# Fitting an antibody Fv to a charged surface of CsbD

A surface crowded with charges poses a chemical problem. Its acidic and basic side chains are comfortable in water, and a binder that covers them must make up for the water it displaces. The site here, on general stress protein CsbD from Bacteriovorax sp., mixes such residues with a few nonpolar ones across helices and loops.

The structures are computed, and every outcome reflects a prediction of interface quality, with no affinity measured.

Target sequence: MSTEQHHVSWESVKNKIMHKWKKFEDSDIESMKEDLGMLSEKLQSLYSYPKSKADQEMKEFRTTLEEKPKHH

Starting Fv: VH: QVQLEQSGAEVKKPGSSVKVSCKASGPDSDVGPLSWVRQAPGQGLEWMGRIFRRSGRTNYAQKFQGRVTFTADKSTATSYMELRSLKSEDTAVYYCARGISPVLPDLMEVWGLGTTVTVSS VL: DIVMTQSPLSLPVIPGEPASISCRSSQSLVDSYGFTELDWYLQKPGQSPQLLIYLASKRVSGVPDRFSGSGSGTDFTLTISRVEAEDVGVYYCLQTLDKDSLTFGGGTKLEIK

Modelled complex:
Amino acid sequence: MSTEQHHVSWESVKNKIMHKWKKFEDSDIESMKEDLGMLSEKLQSLYSYPKSKADQEMKEFRTTLEEKPKHH
Amino acid sequence: QVQLEQSGAEVKKPGSSVKVSCKASGPDSDVGPLSWVRQAPGQGLEWMGRIFRRSGRTNYAQKFQGRVTFTADKSTATSYMELRSLKSEDTAVYYCARGISPVLPDLMEVWGLGTTVTVSS
Amino acid sequence: DIVMTQSPLSLPVIPGEPASISCRSSQSLVDSYGFTELDWYLQKPGQSPQLLIYLASKRVSGVPDRFSGSGSGTDFTLTISRVEAEDVGVYYCLQTLDKDSLTFGGGTKLEIK
């Protein structure tokens, strides 16, 4: 009844965020657990990115998460 | 393993309310939103809305706006859907469903077994 | 609301034969990031829906590779290269582009002849 398939696990996403953006505190990271859209908002506030740069960073980051590994 | 356990079948009269529960268990059971989807007998699937269980933020499909309330109790990992002013056309199976990643929050990877609500006079 | 139109409504198939199910949206499903927000679900008789394909073409792990999704923009196809008896059920497409109003297609019932 439950699925063991995870598209991308939260632990994987969290680790990649923490490695790429060091200014985030634990509370910032936890807010992204429910909605990754919070990343763009936090980039604007904590990194002072203009919206266009935050959206581009989000697009690039999300693209790396959506690709499946090619080898087995 | 991630699981969603729903409350049992309900028989209701027109004009009353129903509250369906959905208990989450397993790793990362609070990741992403929880969606509610219903299916009238012999009909297709209809999205009712979602709740972001950590913040309590909700989005309701326009058809249900004003008649439905989603809530979540973090201490019991249980979410609720309350539909008010029931009509016969609200007779349906009500599902809770969720993703397992915040990246695609509306990706419904895990589904409850459904709760049959019958509205009859 | 984005209207999702599926065809055919019913699709009788002989086991071992291919099947194609069409889904058409009233507007493009490509989001601002370039992802196509179209998913496919199967509801087997007496069961809850199960996810098969996401982002138009990506197969969920554990879904047999005889299932494939294609298309972009407004026209989408789910293809089953060789239908098995276990594939019987109703197939639904879902658009998730409009975050305020997710909409399913009307469904396509796959049946064994």

Binder residues carry the prefix VH or VL, and residues without one belong to the target. Numbering is sequential along each chain and follows no antibody scheme.

In the starting model, CDR-H1 surrounds target K33, with salt bridges from VH D28 and VH D30. CDR-H2 faces E30, E34 and D35, while CDR-H3 reaches from the loop around H7 to W10 and L36. The VL contacts lie mostly on the helix from M58 to E66. Each step is compared with the reference, the best design so far, which is initially this Fv.

## Step 1: VH S101T and VL F35L

With VH S101T and VL F35L, the design ranks about level with the reference. VH S101 in CDR-H3 hydrogen-bonds to the backbone of V8, and VL F35 in CDR-L1 rests against R62, T63 and E66. The variant cannot be placed reliably, so its contacts are unknown. Neither replacement is kept.

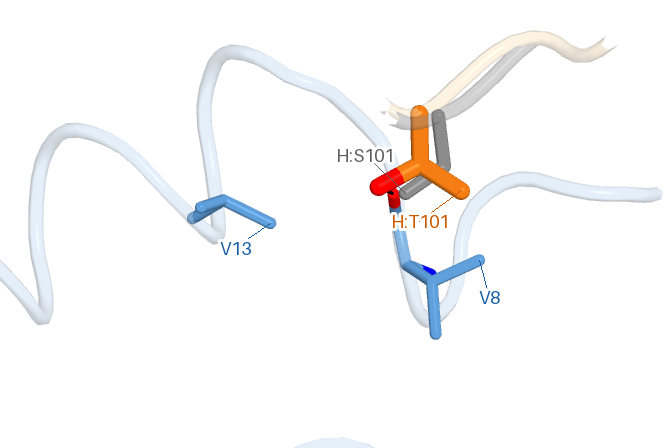
VH S101T near target V8 and V13, with the old side chain in gray, the new one in orange and target residues in blue. Only one of the repeated predictions is pictured each time, with dashes for its possible hydrogen bonds; some don't hold up in repeat predictions, and the text doesn't count them.

## Step 2: VH F52G, S101E and P102L

The predicted effect of VH F52G, S101E and P102L is negative. In the reference, VH F52 in CDR-H2 covers E34 and D35, while VH P102 lies against W10, K33 and D35 and shares a backbone hydrogen bond with L36. The variant's pose is uncertain. Removing an aromatic ring, adding a charge or losing proline's rigidity could each contribute.

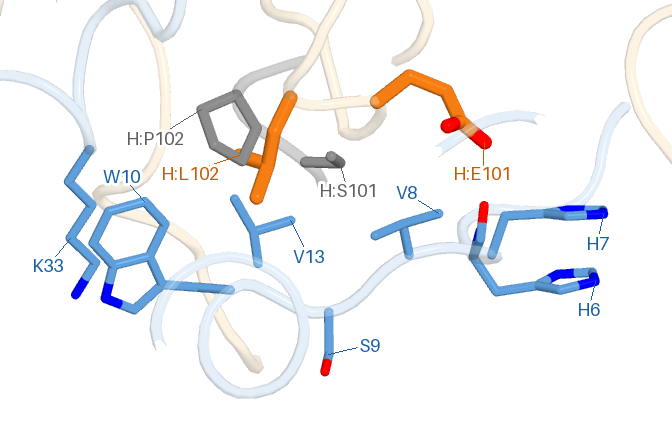
VH P102L and S101E, with target H6 through W10, V13 and K33.

## Step 3: VH S101N

VH S101N leaves the ranking essentially unchanged. Asparagine touches V8 without serine's hydrogen bond to its backbone. The pose shifts, bringing VH D28 onto W10 while VH P102 leaves K33 and VL Y33 leaves K59. Gains and losses may offset each other, and serine stays.

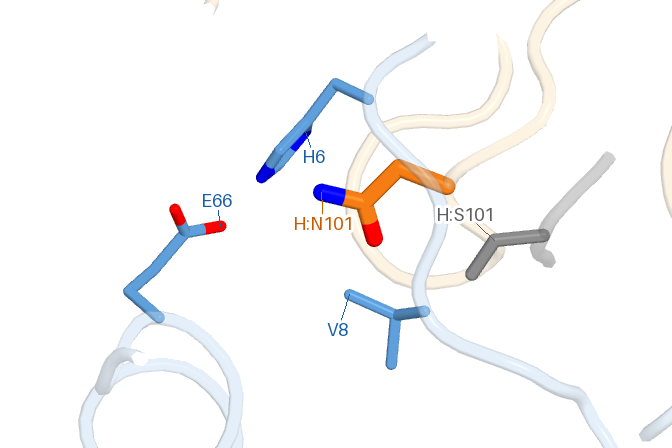
VH S101N, with target H6, V8 and E66.

## Step 4: VH R53L and S55N

Together, VH R53L and S55N are expected to reduce affinity. In the reference, VH R53 has no persistent target contact, whereas VH S55 hydrogen-bonds to E34 through both backbone and side chain. The larger asparagine may disturb that arrangement, but there is no dependable pose to check, and the leucine could also be responsible.

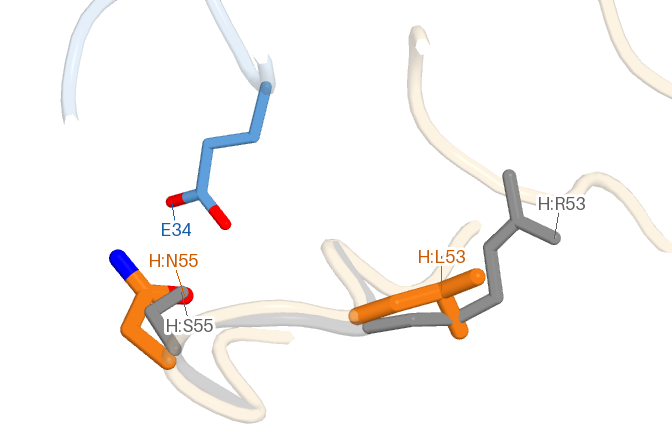
VH S55N and R53L near target E34, with the variant overlaid on the reference pose.

## Step 5: VH L104Y

The design with VH L104Y ranks higher and becomes the reference. Leucine at this CDR-H3 position touches H7. Tyrosine instead lies against R62 and E66 and hydrogen-bonds to E66, which also gains a salt bridge from VL K58. Tyrosine plausibly suits this charged helix because its ring can cover the carbon portions of long side chains while its hydroxyl engages a carboxylate.

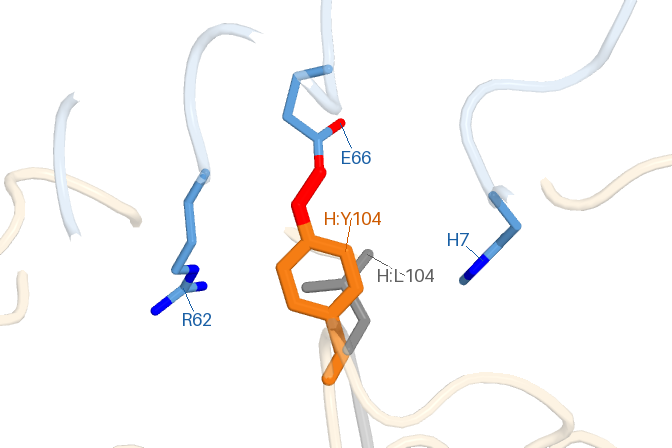
VH L104Y, with target H7, R62 and E66.

## Step 6: VH F52L

For VH F52L, the predicted effect is negative. Phenylalanine spans E34 and D35, while leucine reaches only E34. Both are nonpolar, so the breadth or shape of the ring probably matters. Phenylalanine stays.

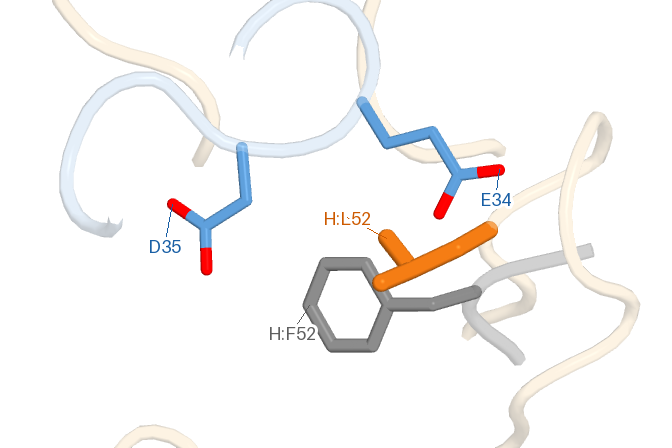
VH F52L beside target E34 and D35.

## Step 7: VH G32Q and VL Y54L

Combining VH G32Q with VL Y54L gives a design that ranks far lower. VH G32 in CDR-H1 makes a backbone-to-backbone hydrogen bond with K33, and the framework residue VL Y54 contacts H6 and H7. No trustworthy pose emerges. Glutamine may crowd the close approach that glycine allows, although its effect cannot be separated from the loss of tyrosine.

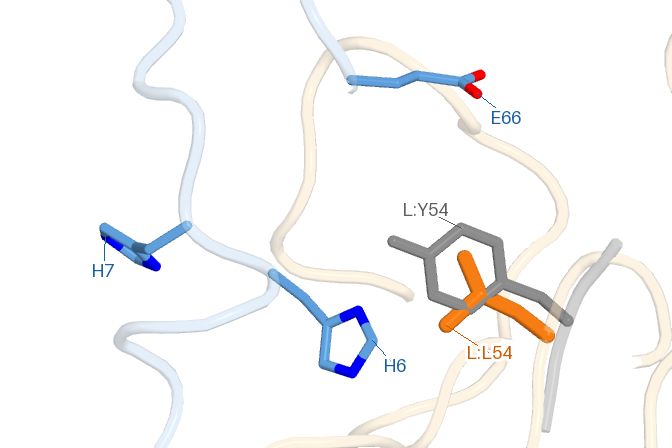
VL Y54L, with target H6, H7 and E66.

## Step 8: VH V31S, VH Y104N and VL S61V

VH V31S, VH Y104N and VL S61V are jointly expected to reduce affinity sharply. In the reference, VH V31 rests on K33 and VH Y104 engages R62 and E66, while VL S61 has no regular partner. The new contacts are unresolved. Smaller polar residues at the two VH positions would plausibly give up useful packing.

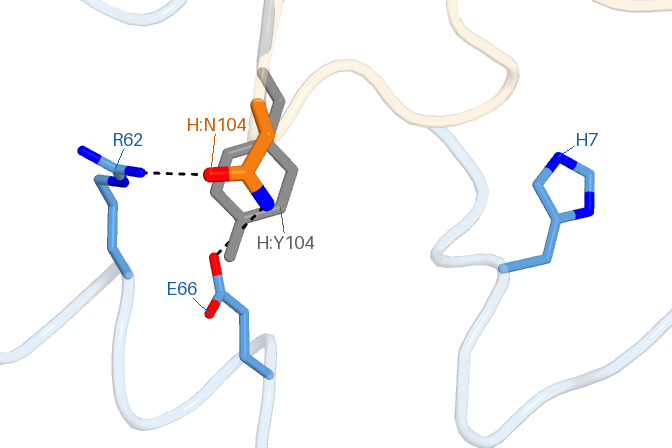
VH Y104N, with target H7, R62 and E66.

## Step 9: VH R57Y, VL F35Y and VL Y54F

The predicted effect of VH R57Y, VL F35Y and VL Y54F is strongly negative. The first removes the charge that pairs with D35. The others add a hydroxyl to the ring on R62 and remove one from the ring on H6 and H7. The modelled placement is too uncertain to show which matters, and all are dropped.

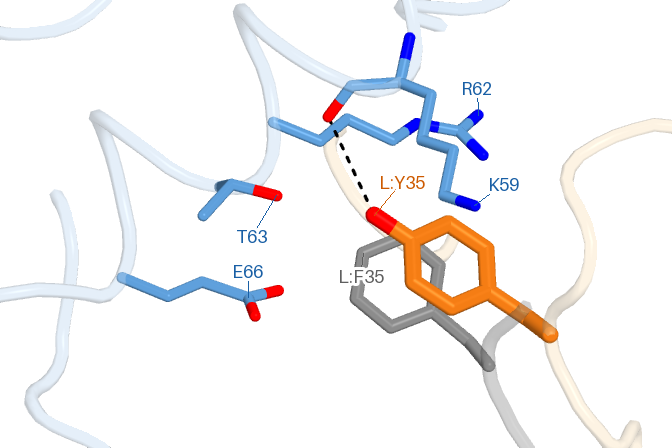
VL F35Y, with target K59, R62, T63 and E66.

## Step 10: VL S61K

VL S61K has a roughly neutral predicted effect. Serine at this CDR-L2 position makes no lasting contact, whereas lysine reaches Q5. Elsewhere, VH R57 gains a salt bridge with E34. These added contacts bring no clear benefit, so the reference stands.

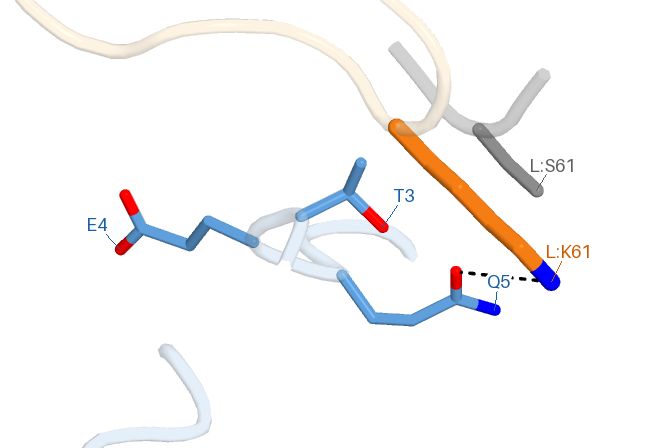
VL S61K near target T3, E4 and Q5.

## Step 11: VH R54L and D106F

The pair VH R54L and D106F is expected to enhance affinity, and both enter the reference. VH R54 forms a salt bridge with E30 and contacts E34, but it also holds a positive charge near K33. Leucine lies against K33 and E34 without that repulsion. In CDR-H3, VH D106 has no stable contact, while phenylalanine reaches D35.

The pose moves. VH D28 trades its K33 salt bridge for a hydrogen bond to the W10 backbone, VH V103 meets R62, and VL F35 meets K59. VH F52 and VH R57 both lose D35. Relief of repulsion and new packing may outweigh the lost salt bridges, but neither replacement can be credited alone.

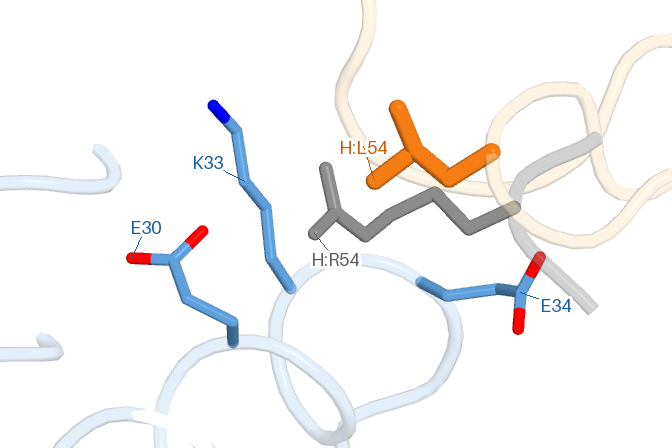
VH R54L, with target E30, K33 and E34.

## Step 12: VH I100T and VL F35Y

With VH I100T and VL F35Y, the design ranks about the same. In CDR-H3, isoleucine touches H7 and threonine touches Q5 instead. VL Y35 keeps phenylalanine's contact with K59 and adds R62. Further contacts form with M1, E4 and Q5, but these may be worth little if the target's terminus is mobile. The reference is unchanged.

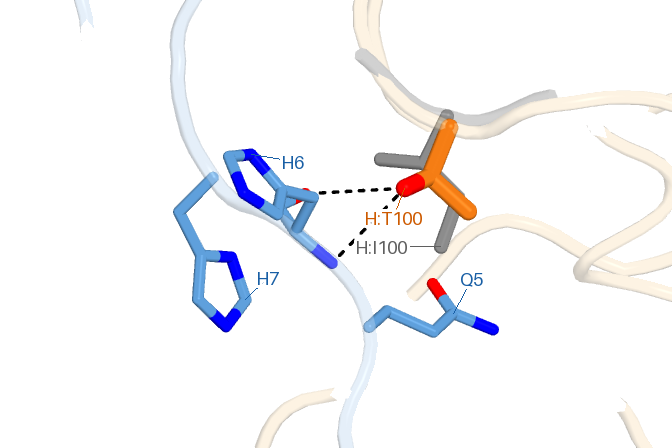
VH I100T near target Q5, H6 and H7.

## Step 13: VH E109D

VH E109D is expected to leave affinity much as it is. This shortens a CDR-H3 side chain while preserving its charge, and neither version consistently touches the target. Glutamate stays.

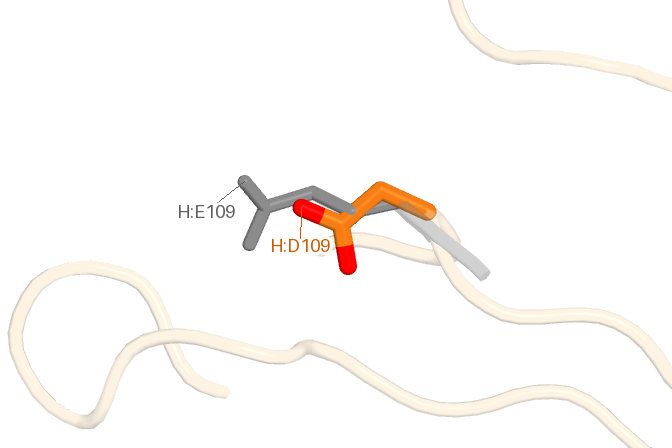
VH E109D, with no target residue close enough to draw.

## Step 14: VH F52D

The VH F52D variant ranks far lower. Phenylalanine rests on E34, and aspartate would replace that broad surface with a negative charge near both E34 and D35. Lost packing and repulsion are likely causes, although no reliable pose is available to confirm them.

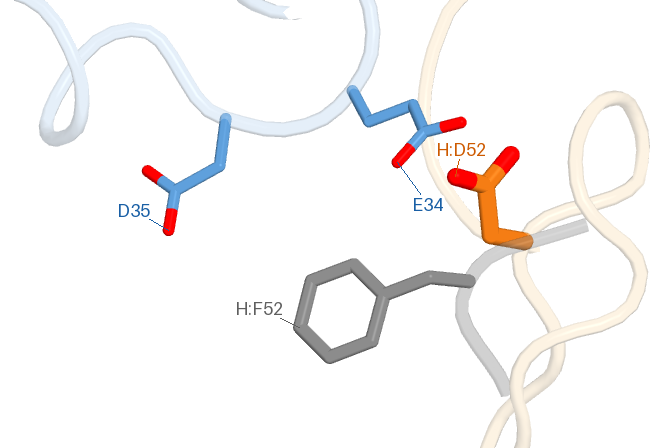
VH F52D beside target E34 and D35.

## Step 15: VH F52G and L54V

For VH F52G with L54V, the predicted effect is strongly negative. Glycine only grazes E34. Valine makes a backbone hydrogen bond to E34 but lacks leucine's packing against K33 and E34. Either loss could contribute, though the result agrees with the other replacements of VH F52. Both are discarded.

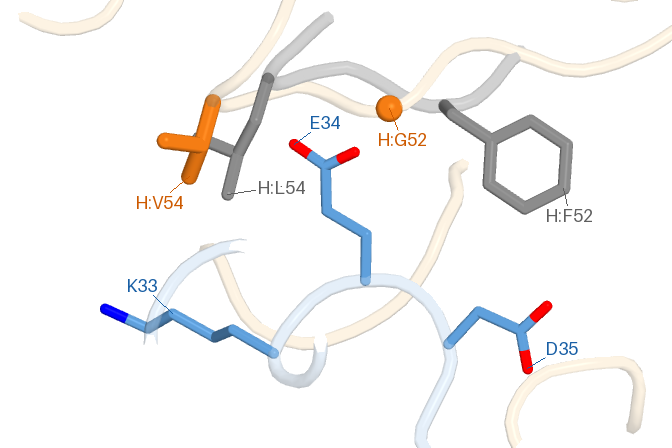
VH L54V and F52G, with target K33, E34 and D35.

## Step 16: VH R53T, VH I100T and VL F35Y

Carrying VH R53T, VH I100T and VL F35Y, the design ranks higher and becomes the reference. VH R53 only brushes E34, and threonine there has no consistent contact. VH T100 touches H7 more lightly than isoleucine does, and VL Y35 stays on K59. Elsewhere, VH P102 gains S9 and VH V103 gains E66.

The other two replacements are neutral together in step 12, so VH R53T appears to make the difference in this background. Its own contacts do not explain why, and an indirect effect on loop positioning is possible.

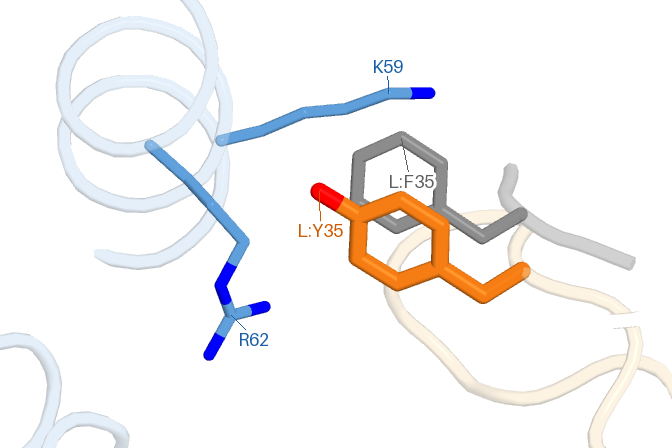
VL F35Y beside target K59 and R62.

## Step 17: VH S55I and VL Y35L

VH S55I with VL Y35L is expected to reduce affinity greatly. Isoleucine loses serine's hydrogen bonds to E34, and leucine gives up tyrosine's packing on K59 for a glancing contact with R62. VH D28 and VH V31 also lose their packing against W10. New contacts to E34 from VH T53 and VH P105 apparently fail to compensate, and neither replacement is kept.

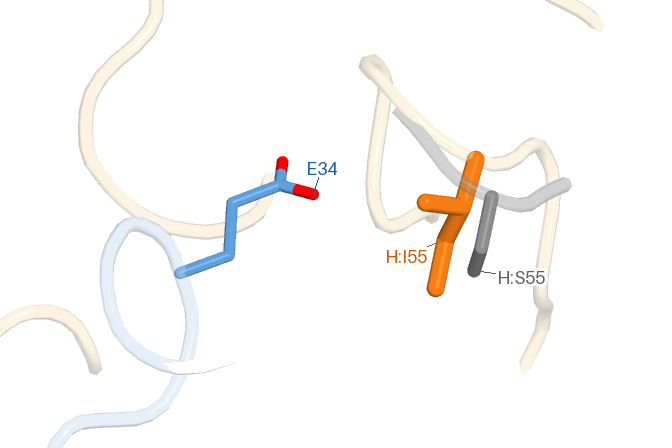
VH S55I beside target E34.

## The resulting design

The best design is the reference from step 16. It carries VH R53T, R54L, I100T, L104Y and D106F, plus VL F35Y. It ranks far higher than the starting Fv, and its interface is predicted with moderate confidence.

Final Fv: VH: QVQLEQSGAEVKKPGSSVKVSCKASGPDSDVGPLSWVRQAPGQGLEWMGRIFTLSGRTNYAQKFQGRVTFTADKSTATSYMELRSLKSEDTAVYYCARGTSPVYPFLMEVWGLGTTVTVSS VL: DIVMTQSPLSLPVIPGEPASISCRSSQSLVDSYGYTELDWYLQKPGQSPQLLIYLASKRVSGVPDRFSGSGSGTDFTLTISRVEAEDVGVYYCLQTLDKDSLTFGGGTKLEIK

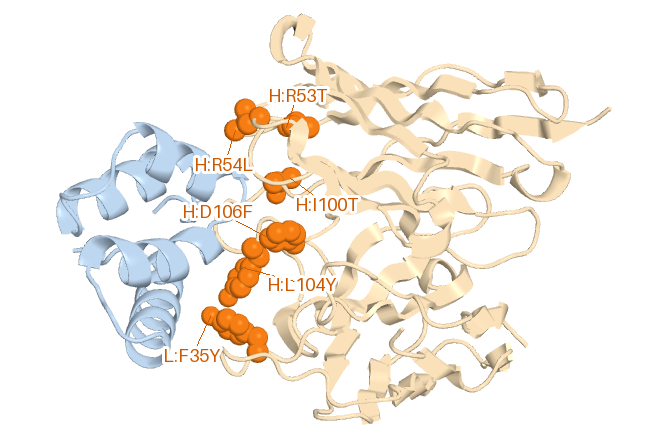
The whole final complex, with the target in pale blue, the binder in pale orange and side chains that differ from the start as orange spheres.

## What this target wants from a binder

Around target K33, E34 and D35, the predictions favor nonpolar packing supported by well-placed polar contacts. Phenylalanine at VH 52 is the best-supported choice, since every variant that replaces it ranks lower. VH L54 and VH F106 are favored as a pair. VH D30 supplies a salt bridge to K33, while the small VH G32 and VH S55 hydrogen-bond to K33 and E34 respectively. Threonine is preferred to arginine at VH 53 in the background tested.

On the helix bearing R62 and E66, the predictions favor tyrosine at VH 104, which offers both a ring and a hydrogen bond. VH V103 packs alongside it, and VL Y33 and VL Y35 extend the interface toward D55, M58 and K59. VH D28, VH V31 and VH P102 cover W10.

The clearest things to avoid are a smaller or acidic side chain at VH 52. Combined replacements also argue, less directly, against bulk at VH 32 or VH 55, a small polar residue at VH 104, and a positive charge at VH 54 beside K33. Extra contacts with the target's N-terminus bring no clear predicted gain. Despite all the charge on this surface, the predictions favor close packing and hydrogen bonds even at the cost of some salt bridges.